Target, a Roadblock/LAMTOR2 domain-containing protein from Desulfuromonas: MAKVSDFTKKLTALPGVGGYLLSQQGGNILAHNLQDPSYYRQWMEELLQQGAKANSTLGQHQEFRGVSLAVNDERMLLLFPVRQYSLLVVQEVQVGNEQLFQDISALIQDTVDNNN

Starting nanobody binder, numbered sequentially: QVQLVESGGGLVQAGGSLRLSCAVSGRTSSVSAVGWFRQAPGKEREFVATIDTLFDVTLYADSVKGRFTISRDTAKNMVFLQMNSLKIEDTALYYCAVVGDRIGPLTDREEDYDYWGQGTQVTVSS

Here is the predicted structure of the unmutated complex.
Amino acid sequence: MAKVSDFTKKLTALPGVGGYLLSQQGGNILAHNLQDPSYYRQWMEELLQQGAKANSTLGQHQEFRGVSLAVNDERMLLLFPVRQYSLLVVQEVQVGNEQLFQDISALIQDTVDNNN
Amino acid sequence: QVQLVESGGGLVQAGGSLRLSCAVSGRTSSVSAVGWFRQAPGKEREFVATIDTLFDVTLYADSVKGRFTISRDTAKNMVFLQMNSLKIEDTALYYCAVVGDRIGPLTDREEDYDYWGQGTQVTVSS
Repeated sequence: MAKVSDFTKKLTALPGVGGYLLSQQGGNILAHNLQDPSYYRQWMEELLQQGAKANSTLGQHQEFRGVSLAVNDERMLLLFPVRQYSLLVVQEVQVGNEQLFQDISALIQDTVDNNN
Repeated sequence: QVQLVESGGGLVQAGGSLRLSCAVSGRTSSVSAVGWFRQAPGKEREFVATIDTLFDVTLYADSVKGRFTISRDTAKNMVFLQMNSLKIEDTALYYCAVVGDRIGPLTDREEDYDYWGQGTQVTVSS
């Protein structure tokens, strides 16, 4: 899939991306560079659903963009909806999480705008 | 809000090929997938193939896998169904349909498609 590989090349080129998993919600893995990608799928989708629910509950009138998790001292996870897909990124600790979150959000928006 | 015009149907001999086109117009930025369905006389409408508009991921009915190819021309807002190795049982009225603003997984269920074309007839003869 040329469009998937174009997206993942741009994603892995962003500073701070240590690993990623792109999957269809409740479905197939499209792309990843993780050792055991199936291990992450179920809980990442649950977390995205809960994040979206929390966003709607807060009444902020802003679109839900994703979830940032500090799992432990050495592991940061970023999760994003990408239309009908879910994206997990394993962030390198040395990079500011707000910057990487914004960079990935912008890449997702550019991809949606250019591919539709 | 979305208009669909199918073309490319006709009469073709078994073993032949035909390419169907679907021109998608109107509020096309809200289209998340474009699919093809078909209905033979006396039968229920059945799923053929669909393609999403983000990553061009496809889904095919088992009966057409390896023979039919769905593709997109994004610049022209066109979706194509290349039908090869046609069989008499492929004779049907072929419909183009779109999933609108709703964002969801690729689907083979006709009730998930919001806008439909008028159909184009494909007749496969021996």

All structures and outcomes described here are computed predictions, and none comes from measurement.

## Trial 1: D52→H

Binder D52, in CDR2, hydrogen-bonds to target Q84 and Y85. Changing it to histidine greatly loosens the predicted grip relative to the parent sequence, the best design so far. The variant cannot be placed reliably, so the larger ring may not fit this polar site.

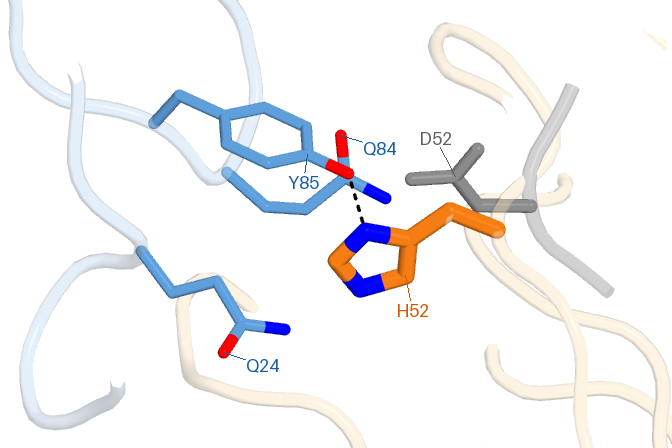
D52→H beside target Q24, Q84 and Y85, with the old side chain gray, the new one orange and target residues blue. Throughout, dashed lines are the polar contacts of just the one model drawn; the text goes by what most predictions agree on, which may be fewer bonds.

## Trial 2: G104→N

Binder G104, in CDR3, grazes target Q84. Predicted affinity for the asparagine variant goes down. N104 gains a hydrogen bond to target Q24, and binder P105 meets target Q84. These gains do not explain the decline; the loop may need glycine's flexibility.

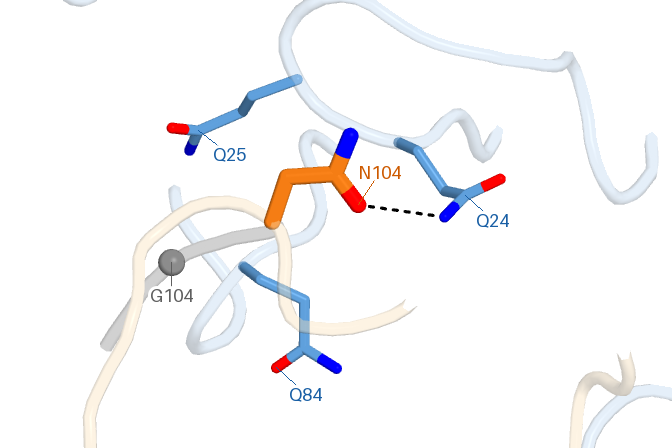
G104→N with target Q24, Q25 and Q84.

## Trial 3: S29→T and F55→M

Binder S29, in CDR1, has a backbone hydrogen bond to target N116, while F55, in CDR2, nestles among target K3, V4, F7, L22, Y85 and T111. With both changes, binding is predicted to be weaker than the parent's. No dependable pose emerges, and the two effects cannot be separated.

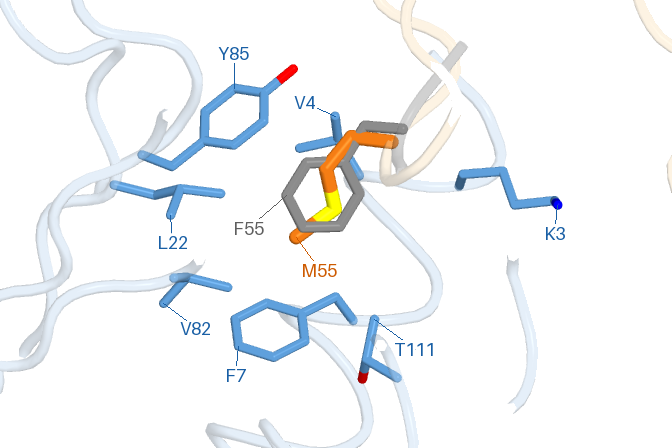
F55→M among target K3, V4, F7, L22 and Y85.

## Trial 4: V31→G and L54→D

Binder V31, in CDR1, brushes target R83 and N116. Binder L54, in CDR2, lies against target V82, R83, Y85, T111 and V112, with a backbone hydrogen bond to N115. The changes loosen the modelled grip sharply. The pose is uncertain; burying a charge is a plausible cost, though the glycine may contribute.

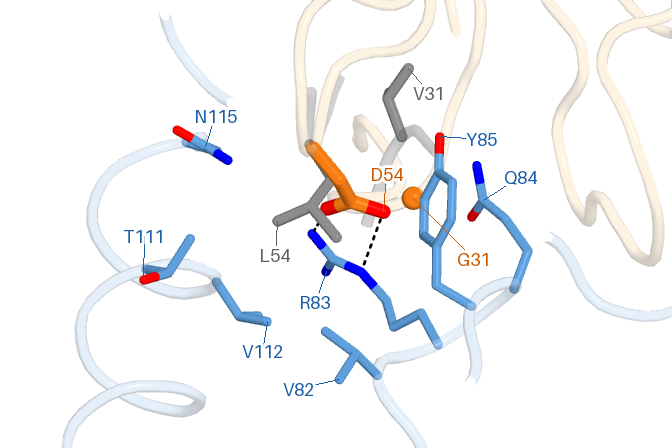
L54→D and V31→G with target V82, R83, Y85, T111 and V112.

## Trial 5: T53→L

Binder T53, in CDR2, hydrogen-bonds to target R83. Predicted affinity for the leucine variant falls. L53 lacks that bond and only skims target N115 and N116, although these contacts alone do not establish the cause.

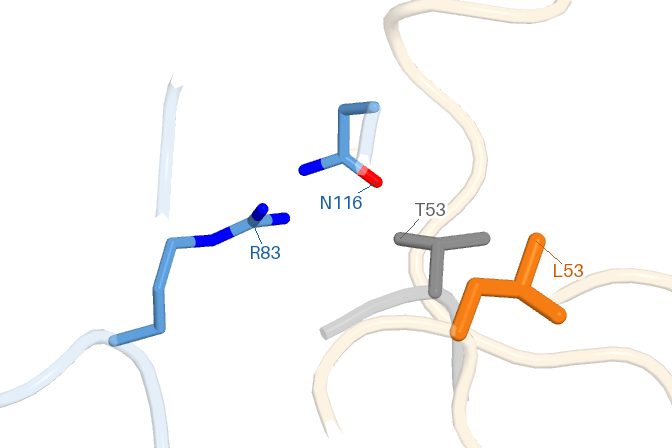
T53→L near target R83 and N116.

## Trial 6: S32→A and L106→N

Binder S32 (CDR1) and L106 (CDR3) make slight contact with target R83 and Q24, respectively. Computed binding improves over the parent sequence, and both changes are carried forward.

A32 rests against target R83, and N106 hydrogen-bonds to target Q25. Binder I103 and P105 now meet target P81 and Q84, and binder G104 pairs backbone to backbone with target R83, while binder L54 leaves target V82 and R83. Closer seating of CDR3 may explain the gain, but neither change can be credited alone.

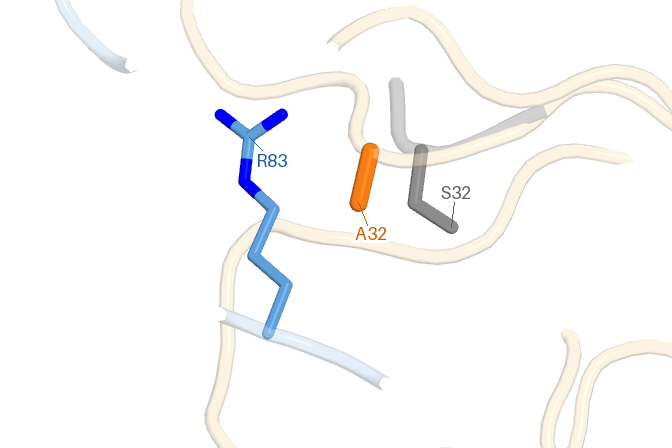
S32→A beside target R83.

## Trial 7: S29→W and D56→W

Binder S29 now grazes target R83, and D56, in CDR2, lies against target K3 in a salt bridge. Two tryptophans loosen the predicted grip. W29 hardly reaches target N116, and W56 still touches K3 but cannot pair with its charge. The lost bridge may matter, as may binder L54 leaving target Y85.

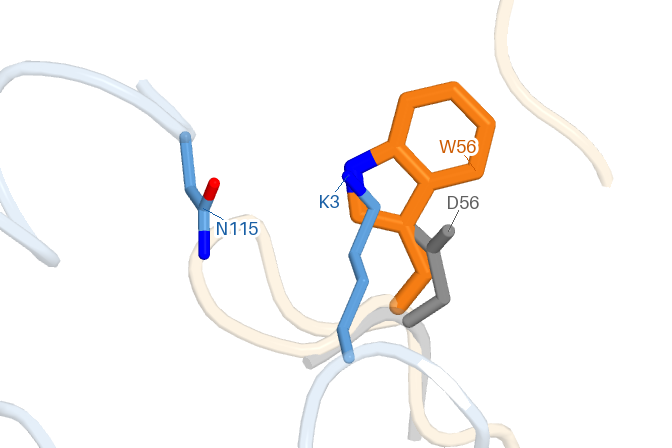
D56→W with target K3 and N115.

## Trial 8: F55→V

Binder F55 contacts target K3, V4, F7, L22 and Y85. Predicted affinity for the valine variant drops steeply. No reliable pose is found; valine is probably too short to fill this largely hydrophobic pocket.

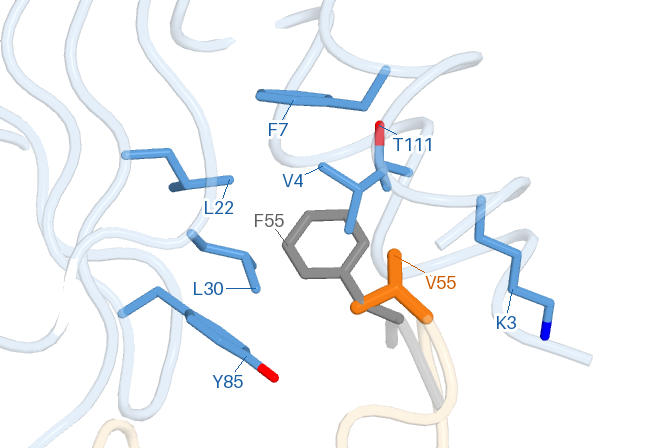
F55→V laid onto the earlier design's pose, among target K3, V4, F7, L22 and Y85.

## Trial 9: V31→W

Binder V31 lightly touches target R83. With tryptophan, binding is predicted to weaken relative to the parent sequence. W31 makes a backbone hydrogen bond to R83 but gains no packing, suggesting that its bulk finds no useful surface.

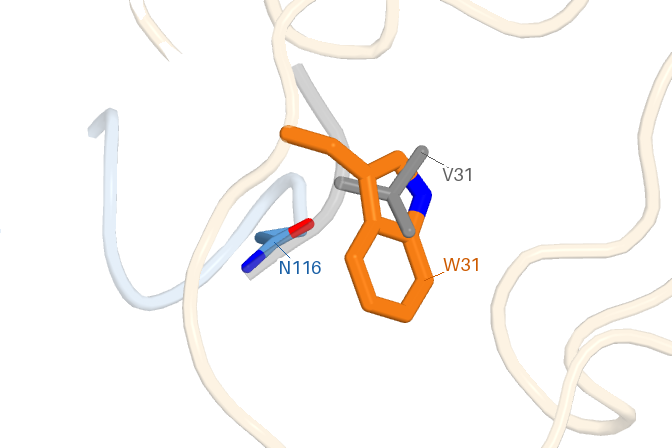
V31→W near target N116.

## Trial 10: F55→M

Binder F55, in the pocket around target F7, L22 and Y85, changes to methionine, this time alone. The modelled grip becomes far looser. The pose is again unresolved, which suggests that hydrophobicity is insufficient and the pocket prefers a broad, rigid ring.

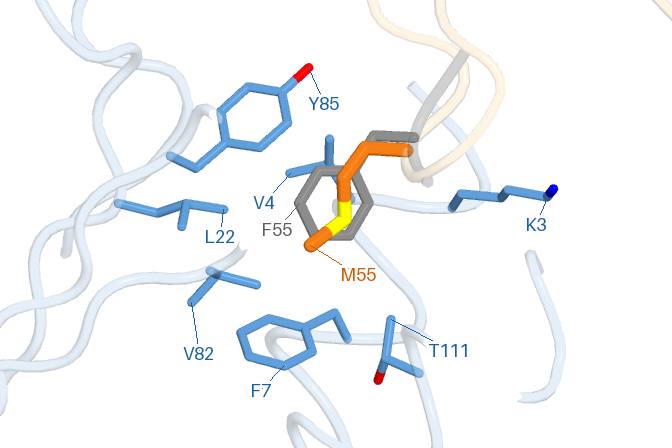
F55→M with target V4, F7, L22, Y85 and T111.

## Trial 11: D101→E and T107→I

In the binder's CDR3, D101 forms a salt bridge with target R83, and T107 hydrogen-bonds to target Q25. Predicted affinity for the double variant goes down. E101 keeps the bridge and adds packing, while I107 gives up the Q25 bonds for contact with target Q84. Those lost bonds may be the cost, though neither change is isolated.

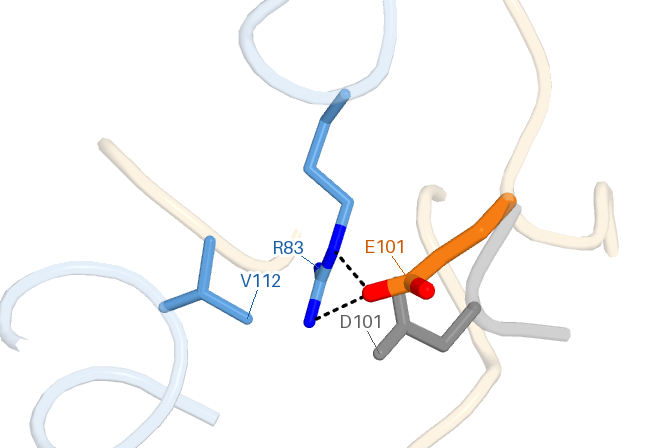
D101→E with target R83 and V112.

## Trial 12: I103→Y

Binder I103, in CDR3, sits against target P81. With tyrosine, computed binding improves, and the variant becomes the parent sequence. Y103 keeps that contact, reaches target L48 and Q49 on a helix, and hydrogen-bonds to target S86. Binder D101 also gains packing against target R83. Tyrosine probably suits the site because its ring covers nonpolar surface while its hydroxyl can reach a polar partner.

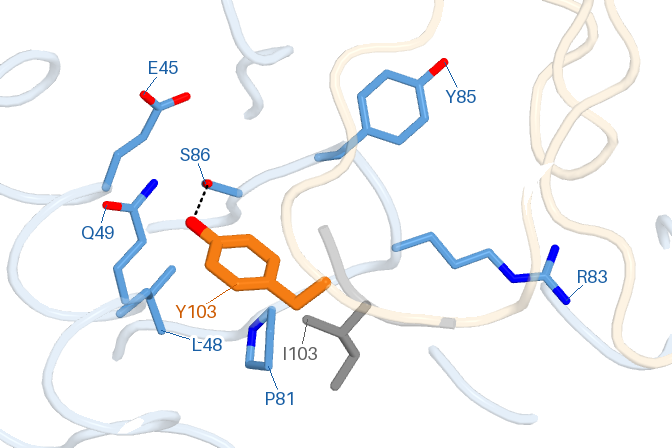
I103→Y among target L48, Q49, P81 and S86.

## Trial 13: L54→E

Binder L54 rests on target T111 and V112, with a backbone hydrogen bond to N115. Glutamate greatly loosens the predicted grip. E54 nevertheless forms a salt bridge with target R83 and hydrogen bonds to N115 and N116, while binder A32 and D101 lose their packing against R83. As with aspartate, stripping water from a charge here probably costs more than new bonds repay.

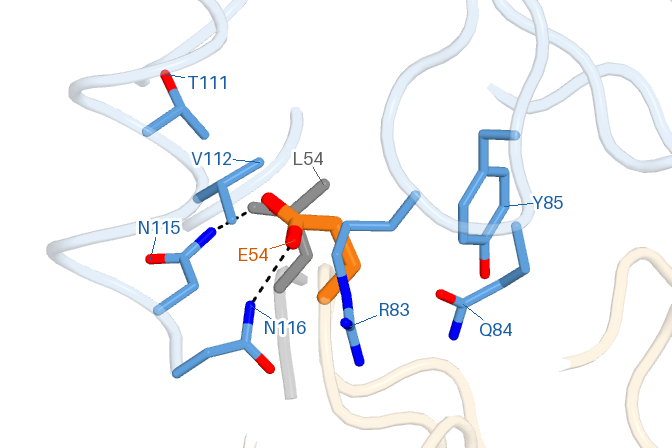
L54→E with target R83, Y85, T111, V112, N115 and N116.

## Trial 14: R102→L and Y103→F

Binder R102, in CDR3, skims target R83 and Q84, while Y103 contacts target L48, Q49 and P81 and bonds to S86. Predicted affinity falls sharply. L102 remains peripheral, and F103 trades the tyrosine's contacts for target R83. The hydroxyl may hold the ring in place, but removing the arginine could also matter.

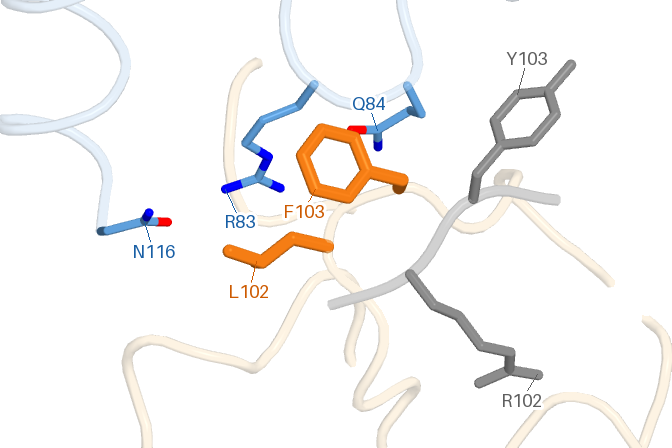
Y103→F and R102→L, with the old binder laid onto the new pose, near target R83, Q84 and N116.

## Trial 15: S29→R and Y103→L

Binder S29 has backbone hydrogen bonds to target R83 and N116, and Y103 occupies its site by target S86. Modelled binding is much weaker than the parent's. R29 keeps its bonds, and L103 retains the packing but not the bond to S86. Binder G104 also loses its backbone pairing with target R83. Packing alone appears insufficient at 103, although R29 may share responsibility.

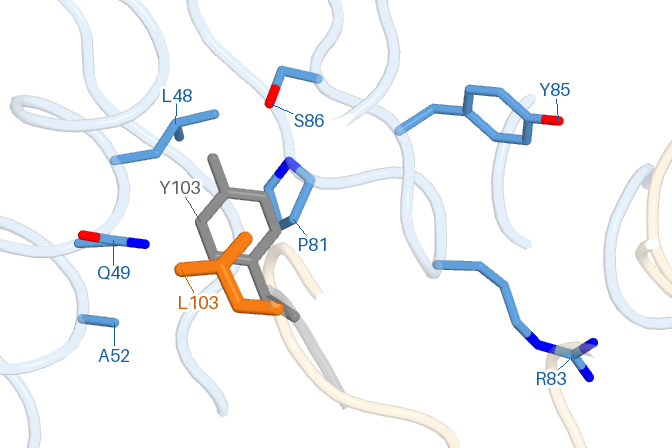
Y103→L among target L48, Q49, P81 and S86.

## Trial 16: A32→W

Binder A32 lies against target R83. Changing it to tryptophan loosens the predicted grip. W32 touches target R83 and Q84, but binder D101 loses its salt bridge and binder Y103 leaves target L48. The large ring probably crowds CDR3 out of position.

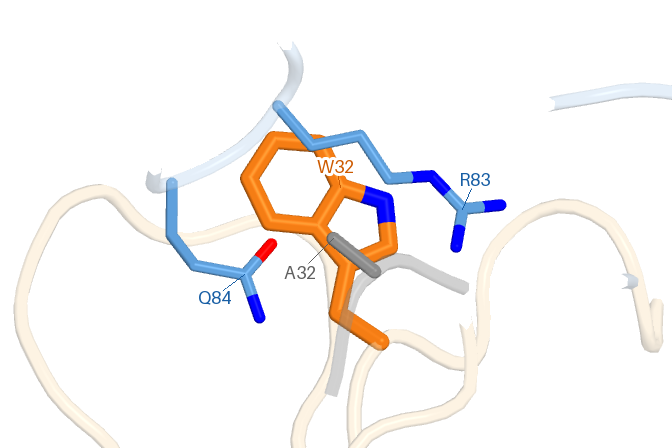
A32→W beside target R83 and Q84.

## Trial 17: T53→F

Binder T53 now hydrogen-bonds to target R83 and N116. Predicted affinity for the phenylalanine variant goes up, and the change is kept. F53 only grazes target R83, N115 and N116, and a backbone bond to N116 passes from binder S29 to V31. The contacts do not explain the gain, or why leucine fared differently in an earlier parent.

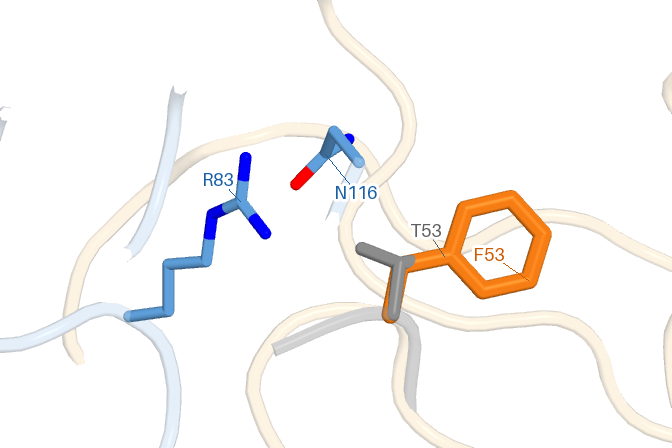
T53→F near target R83 and N116.

## Trial 18: Y103→N

Binder Y103 still spans target L48, Q49, P81 and S86. With asparagine, computed binding is far weaker than the parent's. N103 contacts only target R83, and binder P105 leaves target Q84. A short polar side chain apparently cannot replace tyrosine's reach and ring surface.

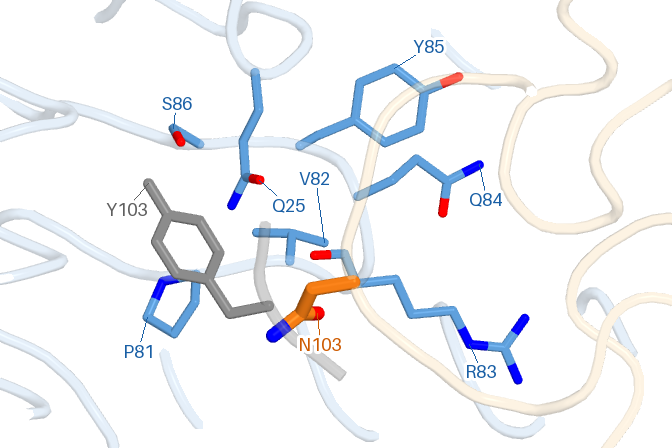
Y103→N with target P81, R83, Q84 and S86.

## Final design and target preferences

The best design carries S32→A, T53→F, I103→Y and L106→N. It is predicted to bind far better than the start, with moderate confidence in the modelled interface.

Final sequence: QVQLVESGGGLVQAGGSLRLSCAVSGRTSSVAAVGWFRQAPGKEREFVATIDFLFDVTLYADSVKGRFTISRDTAKNMVFLQMNSLKIEDTALYYCAVVGDRYGPNTDREEDYDYWGQGTQVTVSS

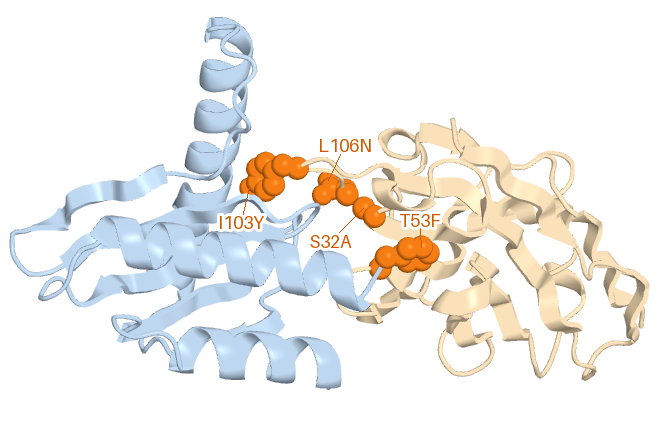
The final complex, with the target pale blue, the binder pale orange and side chains that differ from the start as orange spheres.

The predictions favor three binder anchors: phenylalanine at 55 in the pocket of target V4, F7, L22 and Y85; leucine at 54 against target T111 and V112; and tyrosine at 103, covering target L48, Q49 and P81 while bonding to S86. Around them, they favor aspartate at 52 beside target Y85, a small residue at 32, glycine at 104 and, for unclear reasons, phenylalanine at 53. Binder D56 and D101 complement target K3 and R83, though their contributions, like that of binder N106, are not isolated.

The predictions disfavor acidic residues at binder position 54, loss of the ring at 55 or 103, and tryptophan at 31 or 32. Added contacts are not enough when they bury a charge or displace an anchor.